# Substitutions in a nanobody against a cyanobacterial DjlA domain protein

The target is a co-chaperone DjlA N-terminal domain-containing protein from Cyanophyceae. Its mostly helical site combines the hydrophobic Tyr12, Tyr15 and Leu59 with the charged Lys11 and Asp55. All structures and binding changes here are predictions, not measurements.

Target sequence: MSSGKSLQTTKYAEYKYNITAPVDFDVAVKYGGALMAIAGADGDLAEKEFQWYVDEQQLLIVDSQEYIETLRKFDWKNANIEELLSGISYDFPMNFRRVMLYQAIKMSRADGTYQEKEKAAVALVLNH

Starting nanobody, 112 residues: EVQLVESGGGLVQAGGSLRLSCVASGITFNLKPMAWYRQPPGNERDWVATIVRETIHYADSVKGRFTVSRDNAKNTLYLQMNSLEPEDTATYYCWDVQKDIWGQGTLVTVSS

Predicted structure:
Amino acid sequence: MSSGKSLQTTKYAEYKYNITAPVDFDVAVKYGGALMAIAGADGDLAEKEFQWYVDEQQLLIVDSQEYIETLRKFDWKNANIEELLSGISYDFPMNFRRVMLYQAIKMSRADGTYQEKEKAAVALVLNH
Amino acid sequence: EVQLVESGGGLVQAGGSLRLSCVASGITFNLKPMAWYRQPPGNERDWVATIVRETIHYADSVKGRFTVSRDNAKNTLYLQMNSLEPEDTATYYCWDVQKDIWGQGTLVTVSS
């Protein structure tokens, strides 16, 4: 199920996350899908939470439109977070788990809330 | 082709203010991810601020003193710099993050 596509990253990605290599498109979709599921763990994903992630990707990825459009169609409500995380290499980029935790918290706080279900989903990232 | 031209730099005394402009030509500026960087004499470029859509982040060293805004009708990004200090002396650049295009820079000199 690999598309064989990769996403070229900006120098901003290097400055902020120490990412210097392209990211596999399918891995990035799993990553973003897991984040949407975590941020929406209480049953709803606010547009402001998703928009925070979109804005961040526009800084990180040279040509982010196809990736963002793919994520907009992602069925995060029925997603299995553990299954998505098993398909992600968390040894690359460096500190992947810490980056994912940071972004999950920032998305959850974009609308001013941080729910117990979101905390539980974040704990799955840390233990996987 | 996108070109970025900064202006508004000059000599100012400590405690003063300047407003820098970055005008884009060749394409509509609207909502594009942009950044301000500065290069102090003899040093590397330092991040000042980023703007994506309406969201702005600032370096700690300028927070509360500098303000970014943009005027999409004029294809212009602004950096309002208040309470300037000699340490703010640098060439200031705007940056189109996605295209990796920099302007030529505008020099700000803050005298004590």
């Amino acid at each position: 199920m690999s598309s064989g596509k990769s996403l070229q990253t900006t120098k901003y990605a290097e400055y902020k996350y120490n990412i210097t290599a392209p990211v596999d498109f399918d891995v990035a979709v799993k990553y973003g899908g897991a984040l949407m599921a975590i941020a929406g763990a209480d049953g709803d994903l606010a547009e402001k939470e998703f928009q925070w992630y979109v804005d961040e990707q526009q800084l990180l990825i040279v040509d982010s439109q196809e990736y963002i459009e793919t994520l907009r169609k992602f069925d995060w409500k029925n997603a299995n977070i553990e299954e998505l995380l098993s398909g992600i290499s968390y040894d690359f980029p460096m500190n992947f788990r810490r980056v994912m935790l940071y972004q999950a918290i920032k998305m959850s706080r974009a609308d001013g809330t941080y729910q117990e279900k979101e905390k539980a989903a974040v704990a799955l990232v840390l233990n996987h | 082709e996108v070109q970025l031209v900064e202006s508004g730099g000059g000599l100012v005394q400590a405690g003063g203010s300047l407003r820098l402009s970055c005008v884009a030509s060749g394409i509509t500026f609207n909502l594009k991810p942009m950044a301000w960087y500065r290069q102090p004499p003899g040093n590397e470029r330092d991040w000042v601020a980023t703007i994506v859509r309406e969201t702005i982040h600032y370096a700690d060293s300028v927070k509360g003193r500098f303000t970014v805004s943009r005027d999409n009708a004029k294809n212009t990004l602004y950096l309002q710099m208040n309470s300037l200090e000699p340490e703010d002396t640098a060439t200031y650049y705007c940056w189109d993050v996605q295209k990796d295009i920099w302007g030529q820079g505008t020099l700000v000199t803050v005298s004590s």

Numbering is sequential along each chain, not by antibody convention. The starting nanobody is the first baseline, and every substitution is made in the binder.

## Trial 1: V52Y/V97L

Predicted engagement of the target by the V52Y/V97L variant wanes sharply. In the baseline, CDR2 Val52 packs against target Asp55 and Leu59, and CDR3 Val97 against target Thr10 and Leu59. Both replacements are larger and may crowd Leu59, but the variant cannot be placed reliably.

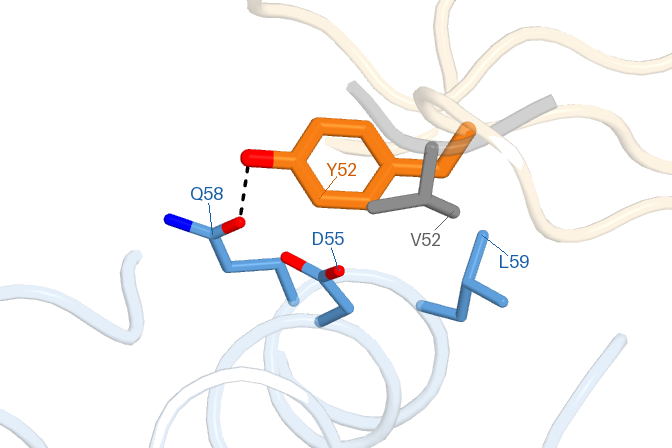
V52Y near target Asp55, Gln58 and Leu59, with the old side chain gray, the new one orange and target residues blue. Throughout, dashed lines are the polar contacts of just the one model drawn; some don't hold up in repeat predictions, and the text doesn't count them.

## Trial 2: P33W/D100I

P33W/D100I is predicted to render the binder far less potent than the baseline. A bulky indole replaces CDR1 Pro33, which rests on target Gln58, and isoleucine cannot keep Asp100's salt bridge to target Lys11. Either could explain why no dependable pose emerges.

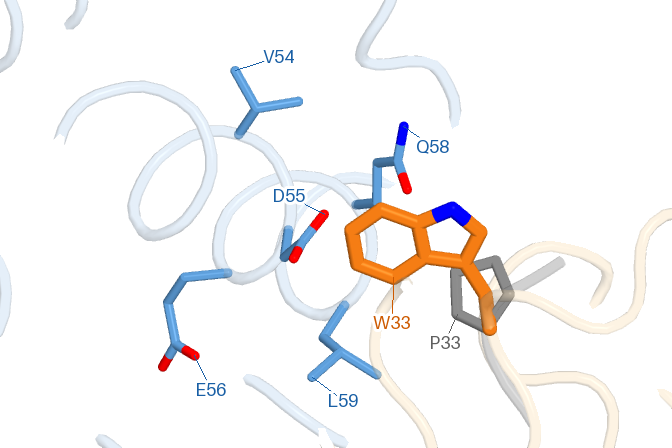
P33W, laid onto the baseline pose, near target Asp55, Gln58 and Leu59.

## Trial 3: P33V/Q98F

With P33V/Q98F, the result is a much looser predicted binder, of uncertain placement. Valine gives up proline's backbone constraint beside target Gln58. Phenylalanine's side chain cannot hydrogen-bond to that residue's backbone, as binder Gln98 does.

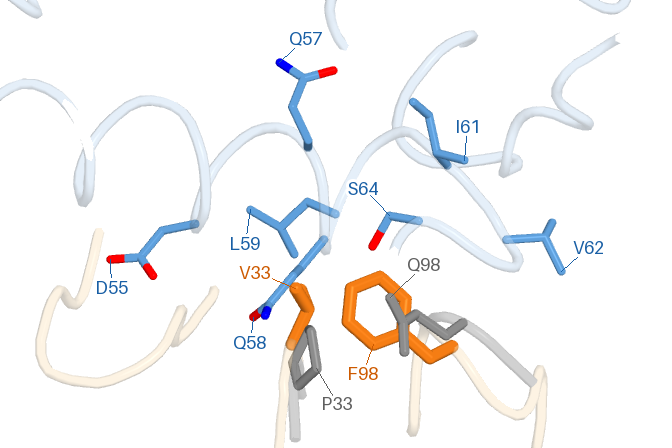
Q98F and P33V, laid onto the baseline pose, near target Gln58, Ile61 and Val62.

## Trial 4: V52F/R53N

Modelled engagement falls steeply for V52F/R53N, and no convincing complex forms. An aromatic ring may not fit where binder Val52 meets target Leu59, while asparagine removes Arg53's salt bridge to target Asp55.

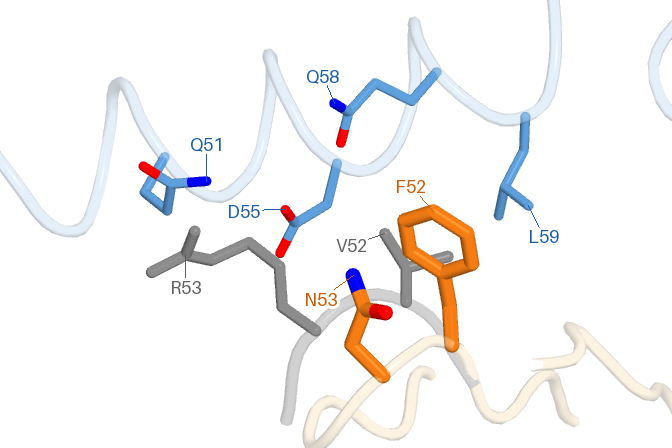
V52F and R53N near target Gln51, Asp55 and Leu59.

## Trial 5: F29L/R53G

F29L/R53G is expected to leave the binder about as potent as the baseline, which is retained. Neither phenylalanine nor leucine at binder position 29 touches the target consistently. Glycine loses the salt bridge to target Asp55, suggesting that this pairing is dispensable here, unless Leu29 compensates.

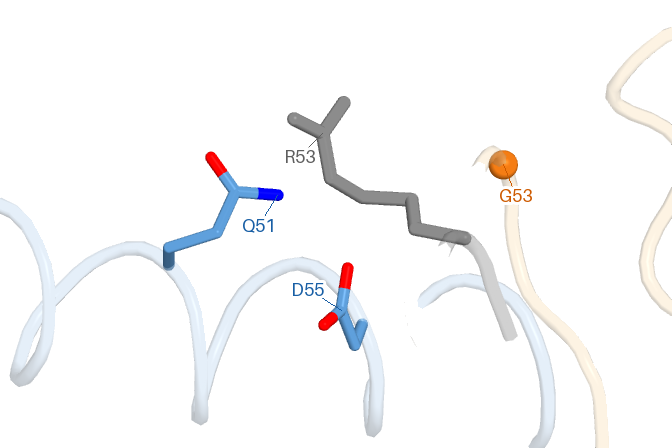
R53G near target Gln51 and Asp55.

## Trial 6: T50Q/R53Q

The T50Q/R53Q variant is a far looser binder in the prediction, with no trustworthy pose. Binder Thr50 only grazes target Tyr12, yet the longer glutamine may lack room there. Losing Arg53's salt bridge seems an insufficient explanation, given trial 5.

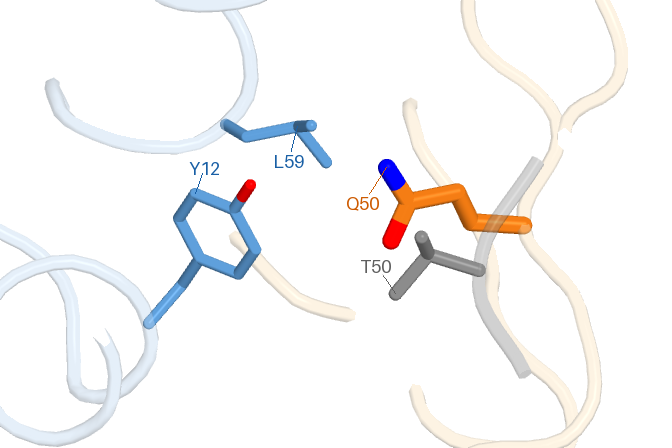
T50Q near target Tyr12 and Leu59.

## Trial 7: V52R/D100N

Computed engagement drops heavily with V52R/D100N, leaving the binding geometry unresolved. A long, charged arginine may suit target Leu59 poorly compared with valine, despite the acidic target Asp55 nearby. Asparagine also removes the charge that pairs with target Lys11.

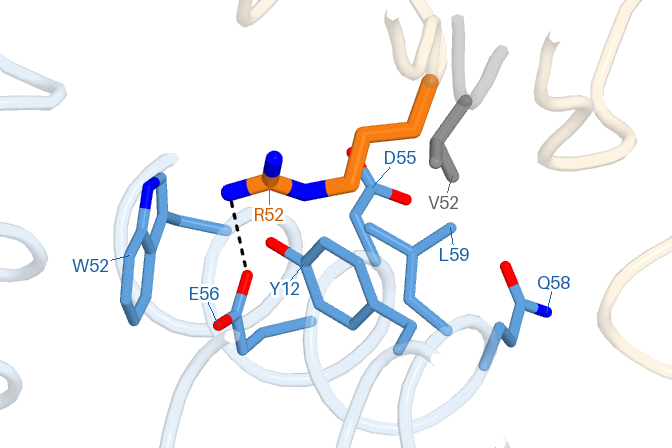
V52R near target Asp55, Glu56 and Leu59.

## Trial 8: V52I/R53N

V52I/R53N makes the binder much less potent in the model, without a credible pose. Isoleucine adds just one carbon to Val52, so the fit against target Asp55 and Leu59 may be very close. However, R53N is shared with trial 4 and could account for both results.

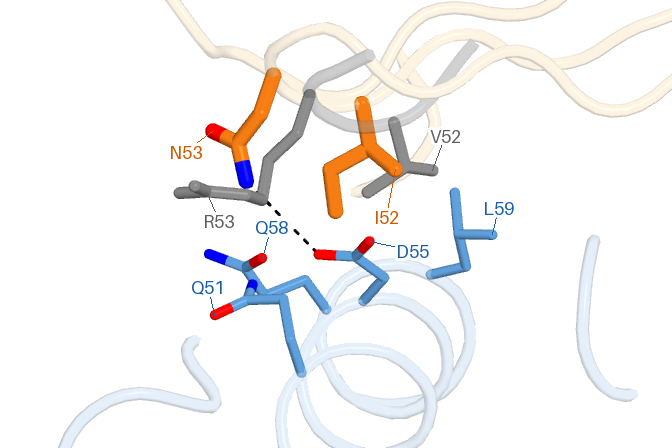
V52I and R53N near target Gln51, Asp55 and Leu59.

## Trial 9: T55A/V97I

T55A/V97I yields a tighter predicted binder and becomes the baseline. Binder Ala55, like the threonine before it, only brushes target Asp55. Ile97 keeps valine's contact with target Thr10 and packs against Tyr12 in place of Leu59. Extending a β-branched side chain toward that ring plausibly helps, although the substitutions are not tested separately.

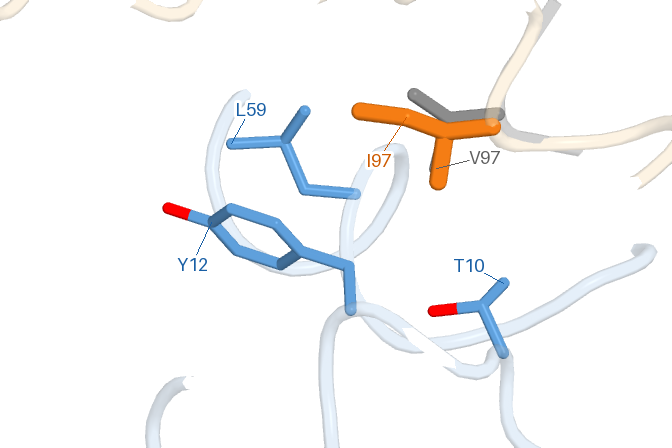
V97I near target Thr10, Tyr12 and Leu59.

## Trial 10: R53S/Q98H

Predicted engagement by the R53S/Q98H variant wanes. Serine loses Arg53's salt bridge to target Asp55 and its packing on Gln51. His98 preserves glutamine's hydrogen bonds to the backbone of target Gln58, Ile61 and Val62, and adds packing on Val62. Binder Pro33, however, loses contact with target Gln58, so the losses may outweigh that addition.

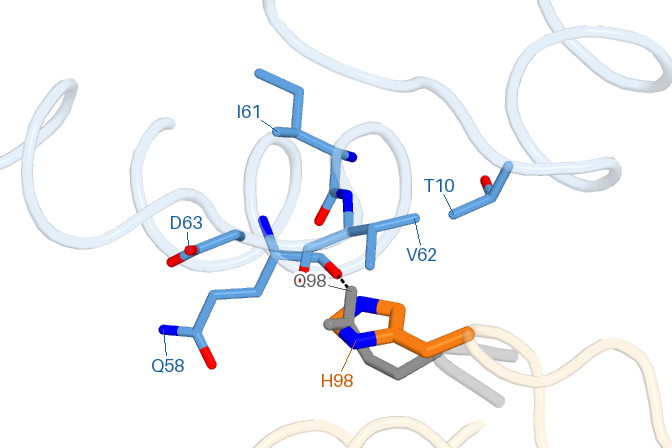
Q98H near target Gln58, Ile61 and Val62.

## Trial 11: R53I/Q98L

R53I/Q98L is expected to render the binder far less potent. Hydrophobic side chains replace both the salt bridge to target Asp55 and the hydrogen-bonding amide beside the target's Ile61 loop. With no reliable pose, neither can be singled out.

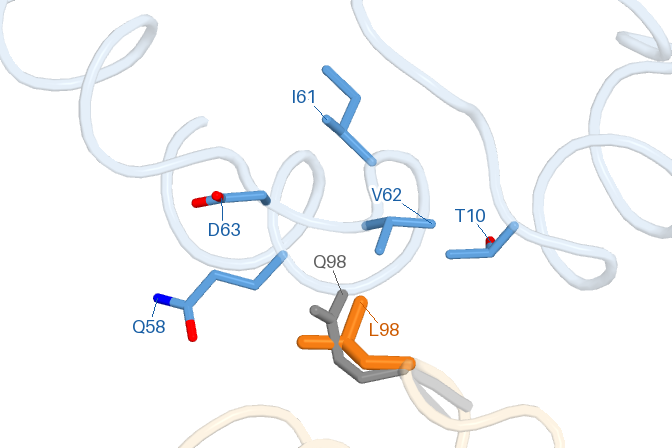
Q98L, laid onto the baseline pose, near target Gln58, Ile61 and Val62.

## Trial 12: T50M/R53L

For T50M/R53L, the model gives a much looser binder with no settled position. Binder Thr50 packs on target Leu59 in this baseline, and methionine may be too long for that space. Leucine offers no charge to target Asp55.

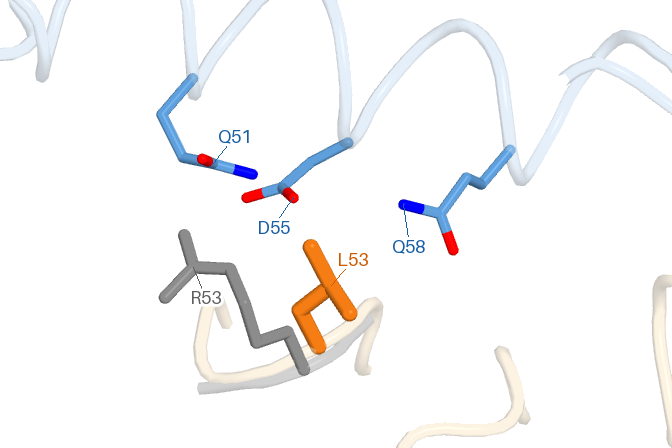
R53L, laid onto the baseline pose, near target Gln51, Asp55 and Gln58.

## Trial 13: F29L/H57D

Predicted engagement intensifies with F29L/H57D, and both substitutions are carried forward. Neither binder position holds a steady contact with the target before or after, so contacts do not explain the gain. Loop shape or overall charge might contribute.

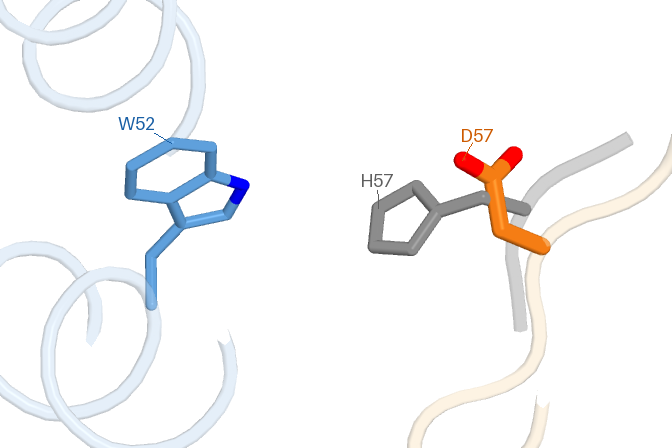
H57D with target Trp52.

## Trial 14: W95S/I97R

W95S/I97R leaves the binder far less potent by prediction, and its placement is doubtful. Serine removes the broad indole lying against target Lys11, Tyr12 and Tyr15. Arginine brings charge to where Ile97 now meets target Thr10, Tyr12 and Leu59. Together they probably dismantle a hydrophobic core.

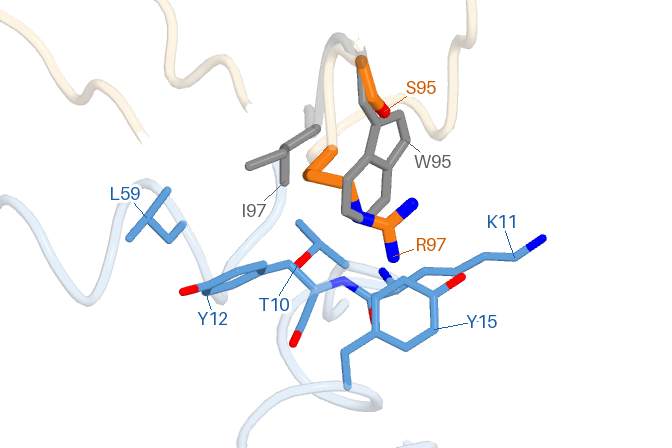
I97R and W95S, laid onto the baseline pose, near target Lys11, Tyr12, Tyr15 and Leu59.

## Trial 15: V52Y/W95I

The V52Y/W95I variant is a far looser computed binder, lacking a well-defined pose. Tyrosine again enlarges binder position 52, which now packs on target Asp55, Gln58 and Leu59. Isoleucine is hydrophobic but probably cannot cover target Tyr12 and Tyr15 as tryptophan does.

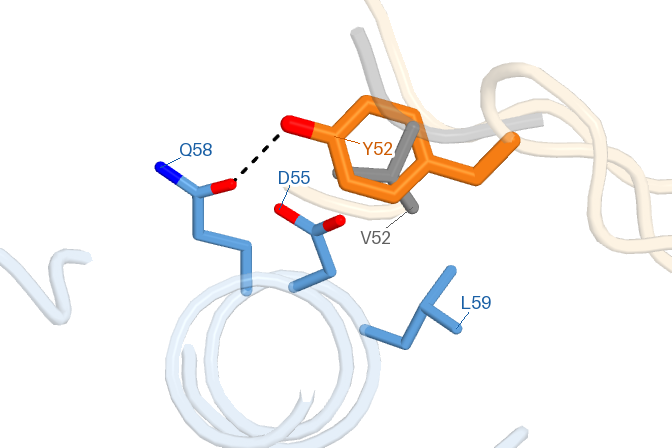
V52Y near target Asp55, Gln58 and Leu59.

## Trial 16: P33D/T50A

Modelled engagement weakens greatly with P33D/T50A, and the complex is not reliably resolved. Aspartate puts a charge where proline packs on target Gln58. Alanine trims away the hydroxyl and methyl of Thr50, which here rests on target Tyr12.

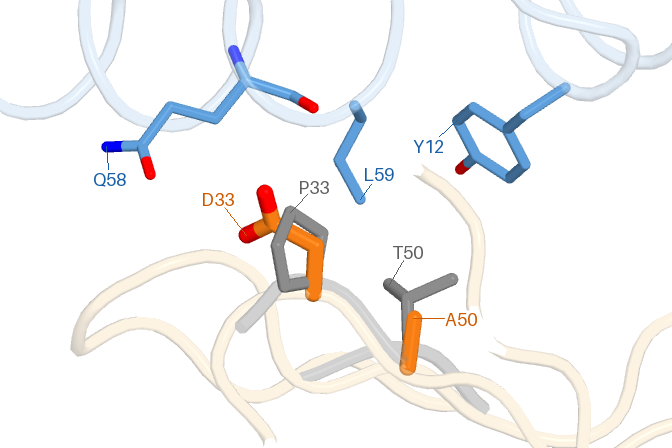
P33D and T50A, laid onto the baseline pose, near target Tyr12, Gln58 and Leu59.

## Trial 17: A55R/Q98I

A55R/Q98I is predicted to render the binder more potent, and becomes the baseline. Where alanine hardly reaches the target, binder Arg55 forms a salt bridge with target Glu56, hydrogen-bonds to the backbone of target Trp52, and packs on target Trp52 and Asp55. Ile98 trades glutamine's hydrogen bonds to the target backbone for packing on Val62. Elsewhere, binder Thr50 gains contact with target Leu59 as Ile97 loses it.

The new contacts apparently outweigh the like charges now close together: binder Arg55 with target Lys16, and binder Asp57 with target Glu56. Each substitution's share is unknown.

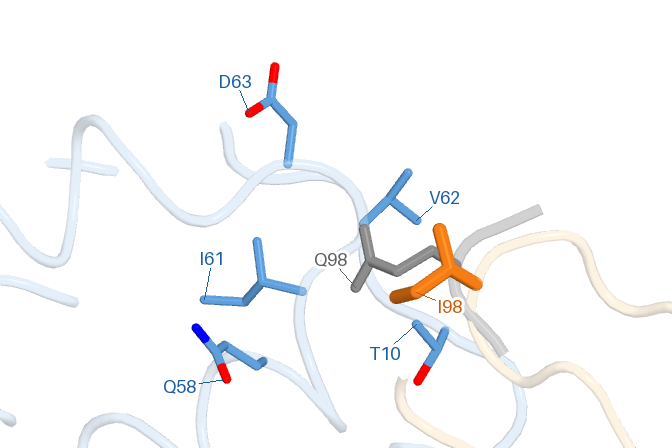
Q98I near target Gln58, Ile61, Val62 and Asp63.

## Trial 18: P33G/I98S

P33G/I98S gives a looser predicted binder than the baseline. Glycine loses proline's packing on target Gln58 and only skims Leu59. Serine makes glancing contact with target Thr10 and Val62, whereas isoleucine packs on Val62. Binder Thr50 also leaves target Tyr12, though Arg53 gains packing on target Asp55. The smaller residues probably leave the interface underfilled.

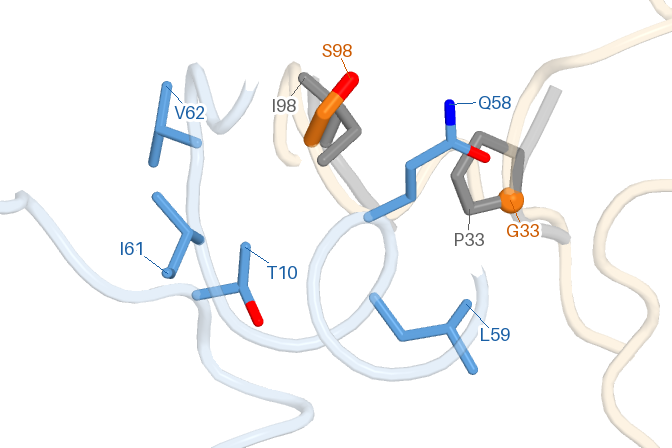
I98S and P33G near target Thr10, Gln58, Leu59 and Val62.

## Trial 19: R53Y/I98F

Predicted engagement by the R53Y/I98F variant declines sharply, with no dependable pose. Tyrosine removes Arg53's salt bridge to target Asp55, and phenylalanine may be too bulky beside target Val62.

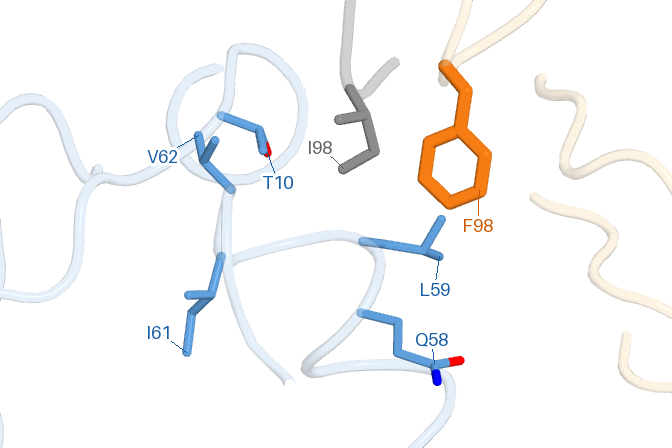
I98F, near target Gln58, Ile61 and Val62.

## The resulting design

The best design is the trial 17 variant, carrying F29L/T55R/H57D/V97I/Q98I relative to the start. It is predicted to bind far better than the starting nanobody, with a confidently modelled interface.

Final sequence: EVQLVESGGGLVQAGGSLRLSCVASGITLNLKPMAWYRQPPGNERDWVATIVRERIDYADSVKGRFTVSRDNAKNTLYLQMNSLEPEDTATYYCWDIIKDIWGQGTLVTVSS

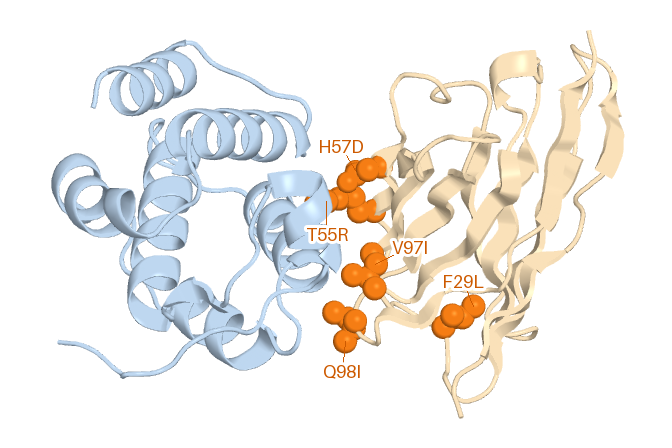
The whole final complex, with the target pale blue, the binder pale orange and side chains that differ from the start as orange spheres.

## What this target wants from a binder

The predictions favor hydrophobic coverage of the target's tyrosines. Binder Trp95 spans target Lys11, Tyr12 and Tyr15, framework Tyr37 meets target Tyr15, and Ile97 meets target Thr10 and Tyr12. Beside this patch they favor compact binder residues: Pro33 against target Gln58, Val52 against target Asp55, Gln58 and Leu59, and Thr50, which packs on target Tyr12 and Leu59 and hydrogen-bonds to Tyr12.

The target's acidic Asp55 and Glu56 suit arginines at binder positions 53 and 55, respectively, although the first salt bridge appears dispensable in one background. At binder position 98, isoleucine against target Val62 is favored in combination with Arg55.

The predictions argue against enlarging binder Val52, shrinking Trp95, replacing Pro33 or Thr50, and placing phenylalanine at position 98. Both variants that neutralize binder Asp100 also fare badly, although its initial salt bridge to target Lys11 is not among the final contacts. Because every trial pairs two substitutions, these single-position preferences remain inferences.